# An antibody Fv against a bacterial ferredoxin

A loop phenylalanine stood out on this bacterial ferredoxin, ringed by tyrosines and a serine from the starting antibody's heavy chain. All structures and binding effects described here came from a prediction model, and none was measured at the bench.

Target sequence: MAIDKVWRDDDINTCVACKICQSFAPRVFKVFDKMIVMPGVDYDKYENEIREAVESCPTGIIKIEHK

Starting Fv: VH: QVQLPESGPRLVKPSETLSLTCSVSGESISSDDYYWTWIRQHPGKGLEWIGNIYYSGSAYYSPSLKTRLTISIDTSKNQFYLRLNSATAADTAVYYCARDLEPDPRLPSPDSGIDVWGQGTTVTVSS VL: DIVMTQSPLSLPVTPGEPASISCRSSQSLRLRRGIDLLDWYLQKPGQSPQLLIYLHFSRASGVPDRFSGSGSGTYFTLKISRVEAEDVGVYYCMQSLRLPDTFGQGTKVEIK

Co-folded model of the target and the binder:
Amino acid sequence: MAIDKVWRDDDINTCVACKICQSFAPRVFKVFDKMIVMPGVDYDKYENEIREAVESCPTGIIKIEHK
Amino acid sequence: QVQLPESGPRLVKPSETLSLTCSVSGESISSDDYYWTWIRQHPGKGLEWIGNIYYSGSAYYSPSLKTRLTISIDTSKNQFYLRLNSATAADTAVYYCARDLEPDPRLPSPDSGIDVWGQGTTVTVSS
Amino acid sequence: DIVMTQSPLSLPVTPGEPASISCRSSQSLRLRRGIDLLDWYLQKPGQSPQLLIYLHFSRASGVPDRFSGSGSGTYFTLKISRVEAEDVGVYYCMQSLRLPDTFGQGTKVEIK
């Protein structure tokens, strides 16, 4: 499934700045005080890495939407 | 050949601001792959990671220094900077700037880690 | 913060003999099976640190194959199969799984 959107859902939980998502997909996620989703990225290029980051986020705040 | 010379005053008076510059040569500081990092080492002690910055200007500061620490970057000068306000004798250390490489997980054997270090500059905080 | 504890803190060695340094983390460093975010650095006397091992077992460019890393989770080992005089210095492990990145206290390797 092609990925259309990726975002951090702060309504579910708070990012704990653990760098796990950045470690899986460093071109998509950058972690500072909290994780940010990098703008202007072709998410389809990193589909497997994004999926791993979603599955591994300890607070479950990374959401994706398919095309 | 990438080099990261540190520069700045070697003696700082207590309560004043410790300011250092890292000049990046041999490559552009504007890279998606790197975090530009500050690490310090107190006399006779081990290494302390203190913060980093991405070329966009986004930075992280170690909690122990966060209230006094600013890291900034000037991509037009190919430099990044350390400012530590309200210096005390406990800030006396060798300060290193360094390049931290984020691995590309799609490669079978990606490079990773803090692979380029400056020579270090000793800063003494003393009256 | 993740606490990194090295053992031993001082390691006198005889050239030609093997050496081993351990590093323990207060939390697991595993990203996924086979990938733990643990690096090893060497600081030779009077020099800046240099990267030896990254991703717990991968050797950095130019590092001799007598250096090897192993371990997983919370316990990691750096081995030198045959110590040479140029291997003296302080060895540090570092974790990069959770901010802030943290180093172990260092292990000083010296010729006895």

That phenylalanine was F32. The site also included a loop running from V16 to K19 and a helix carrying I20, S23 and F24. Target residues have no prefix, while H: and L: mark the heavy and light chains, each numbered sequentially. Every mutant was compared with the baseline, the best design up to that point.

## F32 and the neighbouring helix

The first mutant changed Y to E at position H:54, Y to L at H:60 and R to S at L:32. Both tyrosines had touched F32, H:Y54 also met K30, and the arginine had contacted F24 and paired with E52. Predicted binding was reduced. The complex could not be modelled reliably, so the separate effects were unreadable.

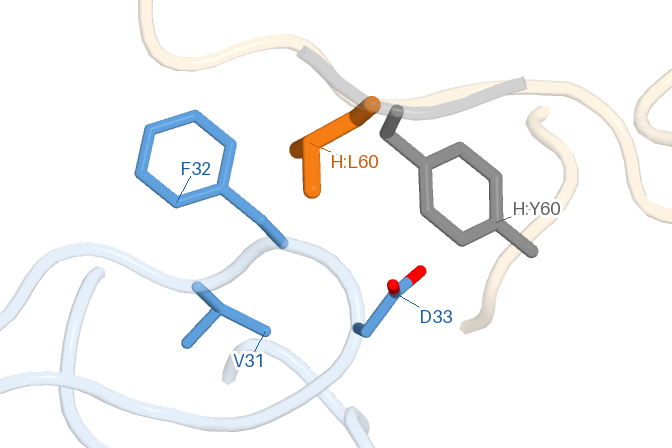
Y to L at H:60 near V31, F32 and D33, overlaid on the earlier pose, with the old side chain gray, the new one orange and target residues blue. Only one of the repeated predictions is pictured each time, with dashes for its possible hydrogen bonds; some don't hold up in repeat predictions, and the text doesn't count them.

Next came P to V at position H:105, in CDR-H3, where proline had rested against F24 and P26. Predicted binding improved, making this the baseline. Valine lay against S23 and F24 and formed a backbone hydrogen bond with S23, while H:D104 reached P26. Unlike proline, valine has a backbone NH to donate, which may explain the gain.

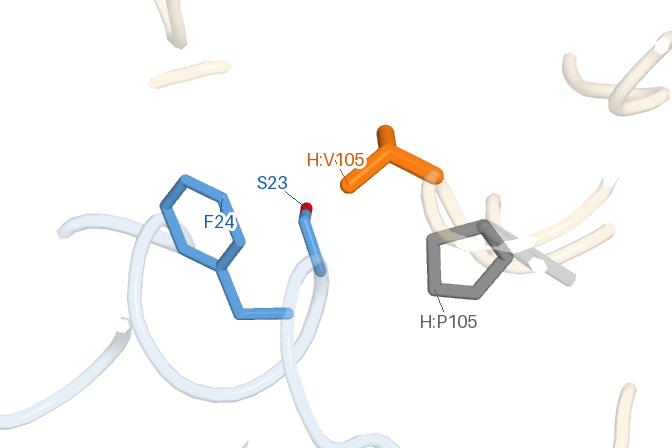
P to V at H:105 beside S23 and F24, with the old binder overlaid on the new pose.

R to P at position H:106 was paired with L to K at L:99. In the new baseline, the arginine had formed a salt bridge with E49, and the leucine had touched A17, K19, V31 and F32. The pair reduced predicted binding. Proline made no lasting contact, and lysine sat near K19, where like charges probably repelled.

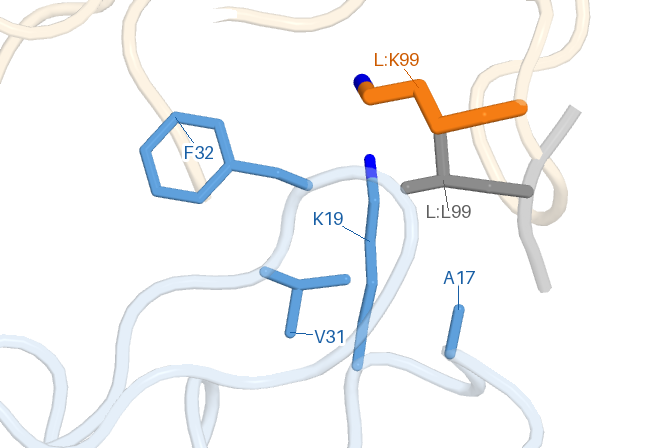
L to K at L:99, with A17, K19, V31 and F32.

Another mutant combined D to N at position H:33, formerly paired with R27, and L to H at L:31, formerly against I20, S23 and F24. Again predicted binding was reduced. Histidine kept I20 and F24 and hydrogen-bonded to S23, but neutral asparagine let go of R27. Either the lost charge or a polar ring on a greasy patch could have been responsible.

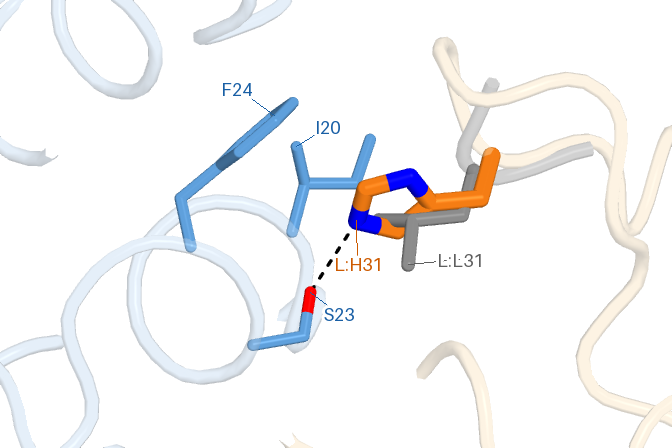
L to H at L:31, with I20, S23 and F24.

## The loop around C18

R to S at position H:106 came with F to S at L:57 and L to F at L:97. The arginine had paired with E49, L:F57 had no stable contact, and the leucine had touched I20 and bonded to the K19 backbone. Predicted binding improved greatly, and all three substitutions entered the baseline. H:S106 still touched E49, L:S57 stayed clear of the target, and L:F97 added C18 to the leucine's contacts. Broader nonpolar coverage plausibly helped, though no substitution was tested alone.

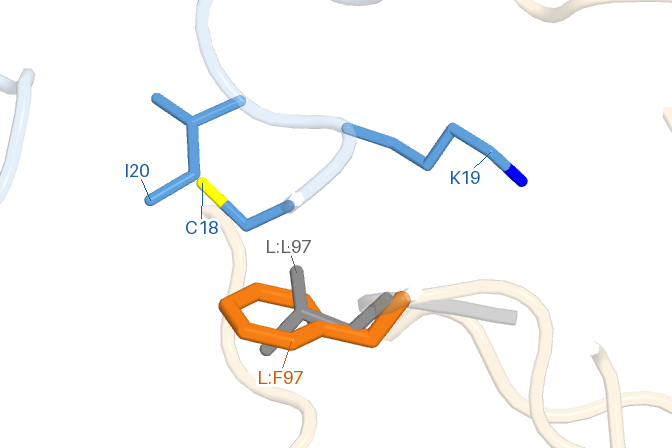
L to F at L:97, with C18, K19 and I20.

The following mutant changed Y to Q at position H:54, V to M at H:105 and R to V at L:98. The old residues had met, respectively, K30 and F32, S23 and F24, and V16 and C18. A large reduction in predicted binding followed. Methionine preserved the contacts at H:105, but glutamine lost K30 and L:V98 lost V16, suggesting that these smaller side chains fell short.

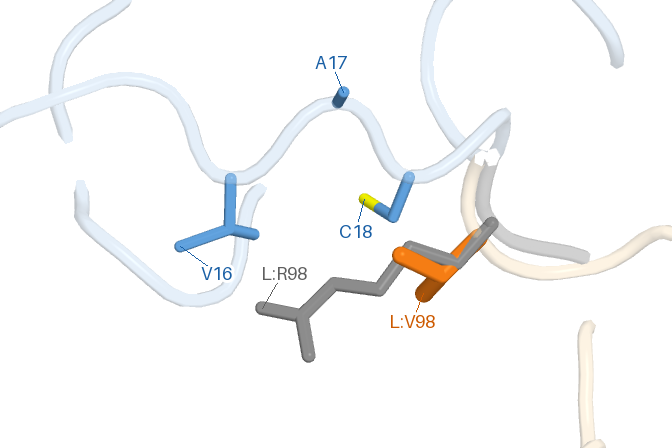
R to V at L:98, with V16, A17 and C18.

L to G at position L:31 and L to A at L:37 shortened two CDR-L1 residues. The first had covered I20, S23 and F24, while the second had only grazed K19 and S23. Predicted binding was reduced. Neither replacement held a contact, and heavy-chain packing against Q22 and P26 loosened. Uncovering the helix's nonpolar face was a likely cost.

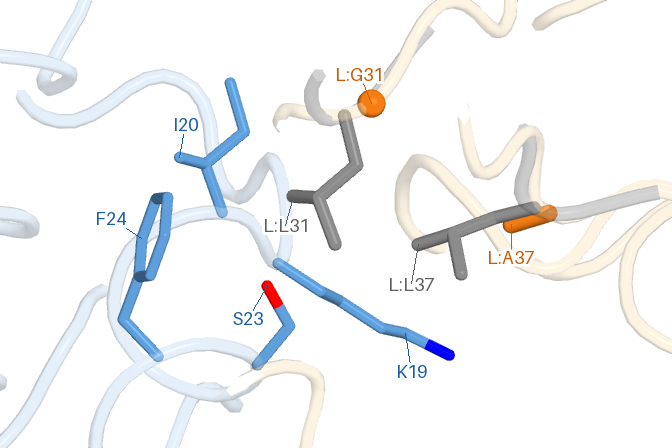
L to G at L:31 and L to A at L:37, with K19, I20, S23 and F24.

## From R27 to F32

D to E at position H:32 lengthened a residue that had a backbone hydrogen bond with K30. This left predicted binding essentially unchanged, and the baseline stood. Glutamate kept the bond and added a salt bridge with R27, perhaps too exposed to water to be worth much.

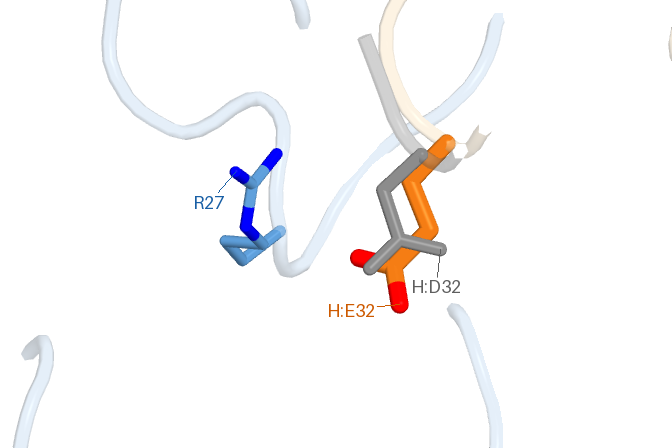
D to E at H:32, with R27.

At position H:59, where alanine merely brushed F32, the substitution was A to S. Predicted binding stayed about the same, so alanine remained. Serine was equally peripheral, apparently offering nothing new to the target.

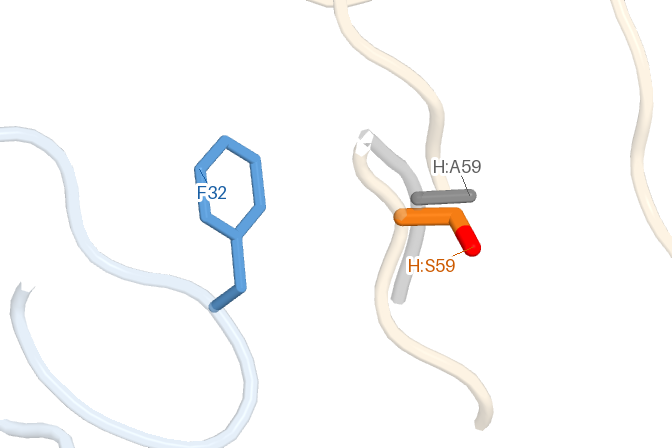
A to S at H:59, with F32.

E to W at position H:102 accompanied L to F at L:31 and R to L at L:98. The glutamate had touched Q22 and P26 and paired with K30, the leucine had covered I20, S23 and F24, and the arginine had met V16 and C18. Together they reduced predicted binding. Both light-chain replacements kept their partners, though the hydrogen bond to V16 went. Tryptophan lay against K19, Q22 and V31 without the salt bridge, and may have crowded L:L99, which lost K19, V31 and F32.

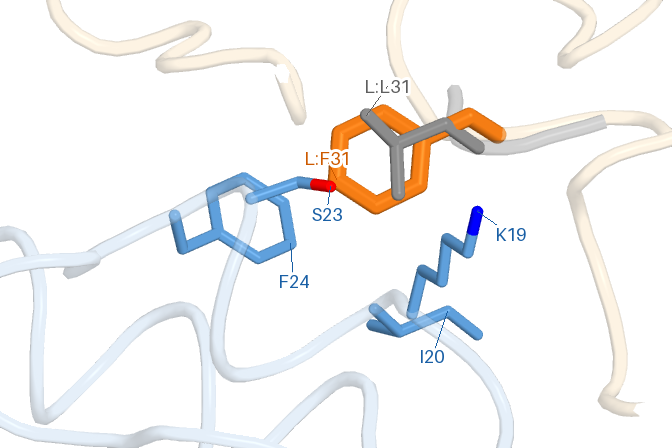
L to F at L:31, with K19, I20, S23 and F24.

Y to A at position H:54 removed the ring beside K30 and F32, while L to K at L:37 replaced a leucine that skimmed K19 and S23. Predicted binding was reduced here too. Alanine retained only F32, and lysine brought a positive charge near K19. Both plausibly hurt, despite new salt bridges from H:D32.

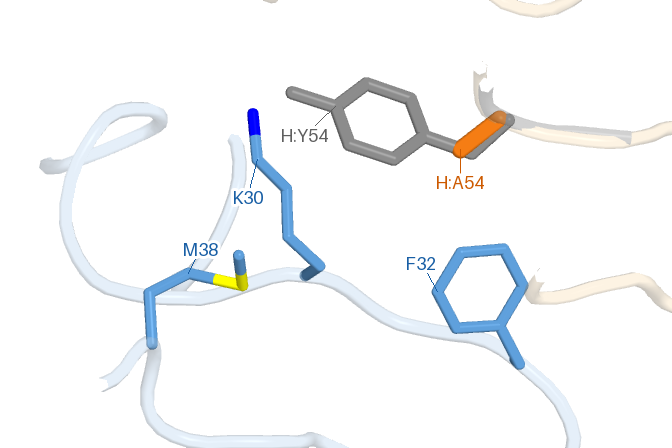
Y to A at H:54, with K30, F32 and M38.

## The acidic edge and the loop contacts

D to S at position H:32, the backbone partner of K30, was combined with S to R at H:106, beside E49. Predicted binding was sharply reduced. The K30 bond survived and arginine regained its E49 salt bridge, but L:L31 lost F24 and L:R32 lost E52. The long arginine may have disturbed the neighbouring light-chain contacts.

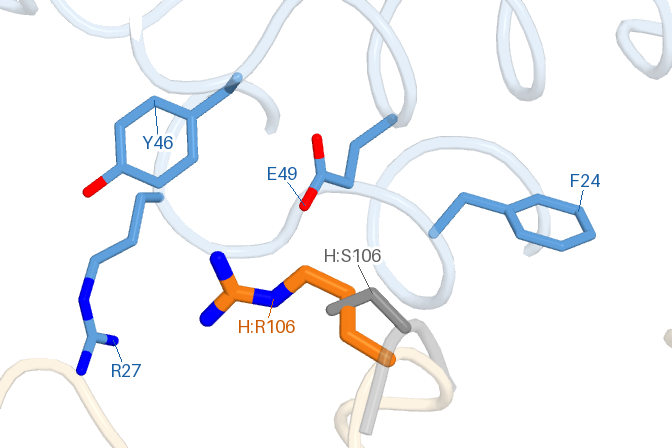
S to R at H:106, with F24, R27, Y46 and E49.

S to R at position H:106 recurred with S to N at H:58 and F to L at L:97. The serines had touched E49 and F32 respectively, and the phenylalanine C18, K19 and I20. The reduction in predicted binding was again large. Asparagine kept F32, arginine added a salt bridge with E52, and leucine lost C18. Two substitutions reversed earlier ones, supporting the value of H:S106, L:F97 or both.

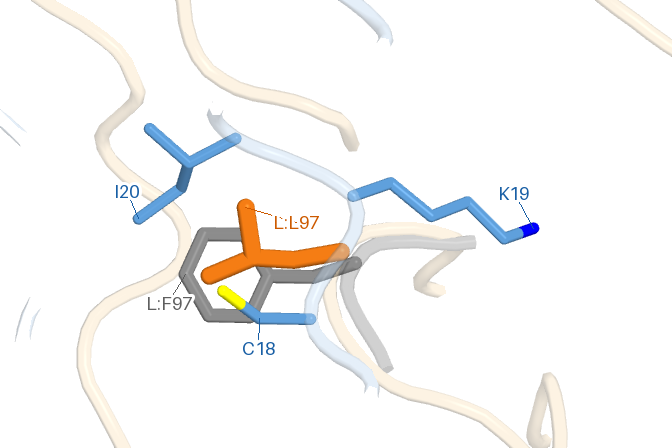
F to L at L:97, with C18, K19 and I20.

Next, D to E at position H:33 joined L to F at both L:31 and L:99. The aspartate had paired with R27, L:L31 had covered I20, S23 and F24, and L:L99 had met A17, K19, V31 and F32. Predicted binding was greatly reduced. No trustworthy arrangement emerged, so crowding by the larger side chains remained only a guess.

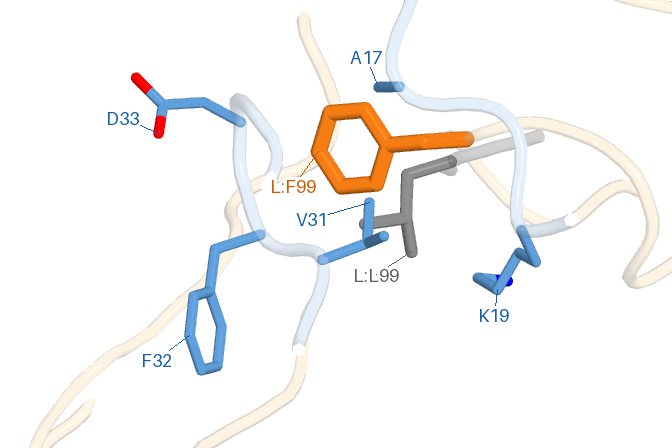
L to F at L:99, with A17, K19, V31, F32 and D33.

## The surroundings of K30 and K19

Y to E at position H:54 was then tested alone, replacing the tyrosine against K30 and F32. It reduced predicted binding. Glutamate touched only F32 and did not pair with K30, although H:D32 gained salt bridges with R27 and K30. Glutamine and alanine had also lost K30, suggesting that the broad ring was needed to span both residues.

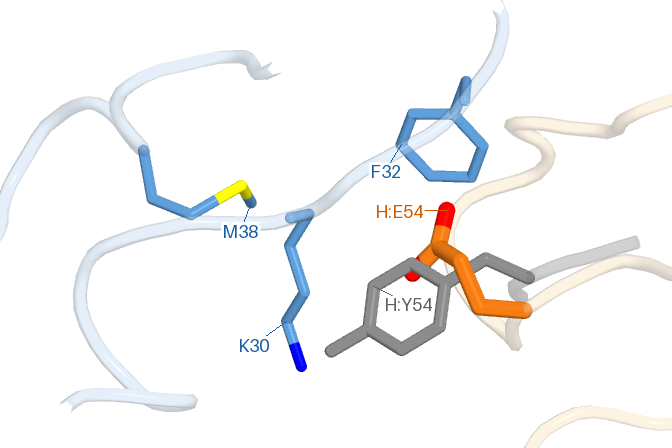
Y to E at H:54, with K30, F32 and M38.

R to M at position L:98 came with L to N at L:99. The arginine had met V16 and C18, and the leucine A17, K19, V31 and F32. Predicted binding improved, and both substitutions joined the baseline. Methionine kept V16 and C18 without a charge. Asparagine retained the A17 backbone bond and added hydrogen bonds to K19 and the F32 backbone. A nonpolar residue beside a compact hydrogen bonder seemed to suit this loop, though their shares could not be separated.

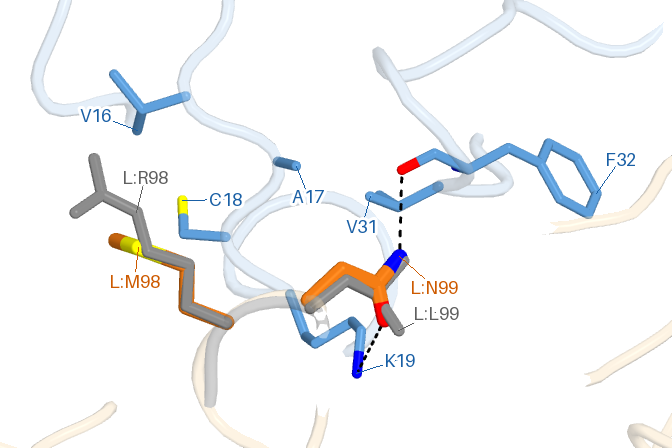
R to M at L:98 and L to N at L:99, with V16, A17, C18, K19, V31 and F32.

A further mutant changed L to I at position L:37, F to Y at L:97 and N to D at L:99. The leucine had grazed K19 and S23, the phenylalanine had covered C18 and I20, and the asparagine had bonded to A17, K19 and F32. Predicted binding was strongly reduced. Isoleucine made no stable contact and tyrosine lost C18. Aspartate formed a salt bridge with K19 but lost the F32 bond, probably because it lacks the amide's hydrogen donor.

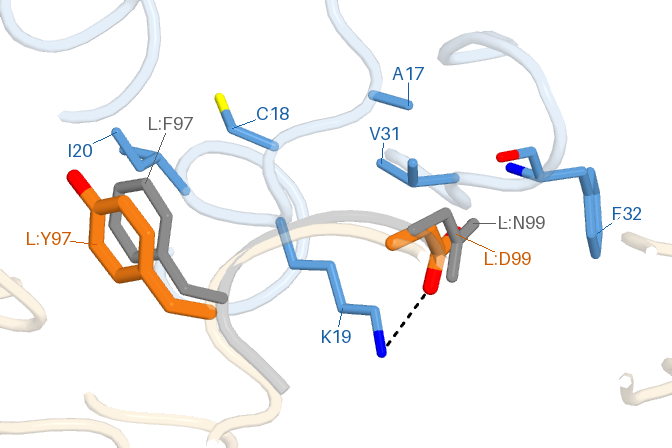
F to Y at L:97 and N to D at L:99, with A17, C18, K19, I20, V31 and F32.

L to Q at position L:31 and F to R at L:97 replaced the residues covering C18, I20, S23 and F24. The result was a steep reduction in predicted binding. Both new side chains hydrogen-bonded to the target backbone, but glutamine lost F24, arginine lost I20, and L:N99 lost its A17 bond. Polar bonds apparently could not replace the nonpolar packing.

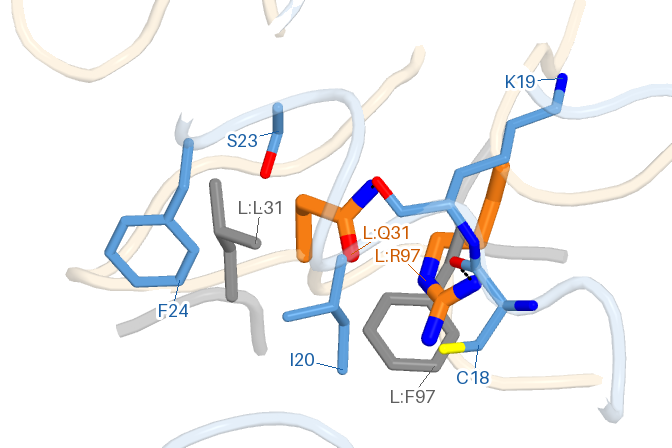
L to Q at L:31 and F to R at L:97, with C18, K19, I20, S23 and F24.

## What the target wanted

The best design carried H:V105, H:S106, L:S57, L:F97, L:M98 and L:N99. Its interface was modelled with confidence, and its predicted binding was greatly improved over the start.

Best Fv: VH: QVQLPESGPRLVKPSETLSLTCSVSGESISSDDYYWTWIRQHPGKGLEWIGNIYYSGSAYYSPSLKTRLTISIDTSKNQFYLRLNSATAADTAVYYCARDLEPDVSLPSPDSGIDVWGQGTTVTVSS VL: DIVMTQSPLSLPVTPGEPASISCRSSQSLRLRRGIDLLDWYLQKPGQSPQLLIYLHSSRASGVPDRFSGSGSGTYFTLKISRVEAEDVGVYYCMQSFMNPDTFGQGTKVEIK

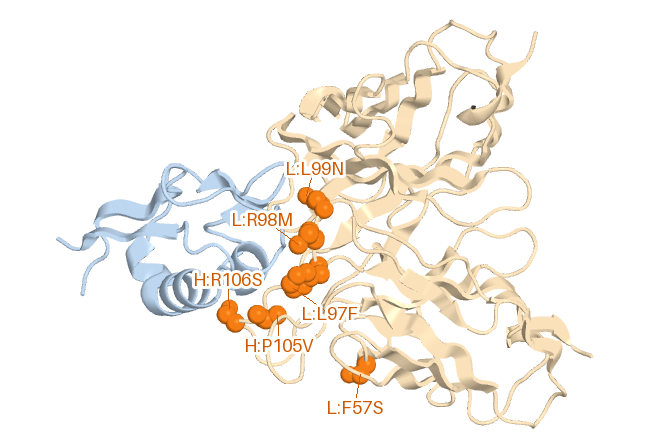
The whole final complex, with the target pale blue, the binder pale orange and side chains differing from the start as orange spheres.

The predictions favored nonpolar coverage of V16, C18, I20 and F24 by L:M98, L:F97 and L:L31, and tyrosines around F32, particularly H:Y54. They also favored hydrogen bonds to the target backbone, from H:V105 at S23 and neutral L:N99 at A17 and F32, and a small residue at H:106. Only the preferences at H:54 and H:105 rested on single substitutions. The best design retained acidic H:D33, H:E102 and L:D101 opposite R27, K30 and K19, and basic L:R32 opposite E52.

The predictions argued against positive charges near K19, arginine at H:106, removing the ring at H:54, and shrinking or making polar the residues over I20 and F24. Added salt bridges never accompanied an improvement, so close packing and well-placed hydrogen bonds appeared the better guide.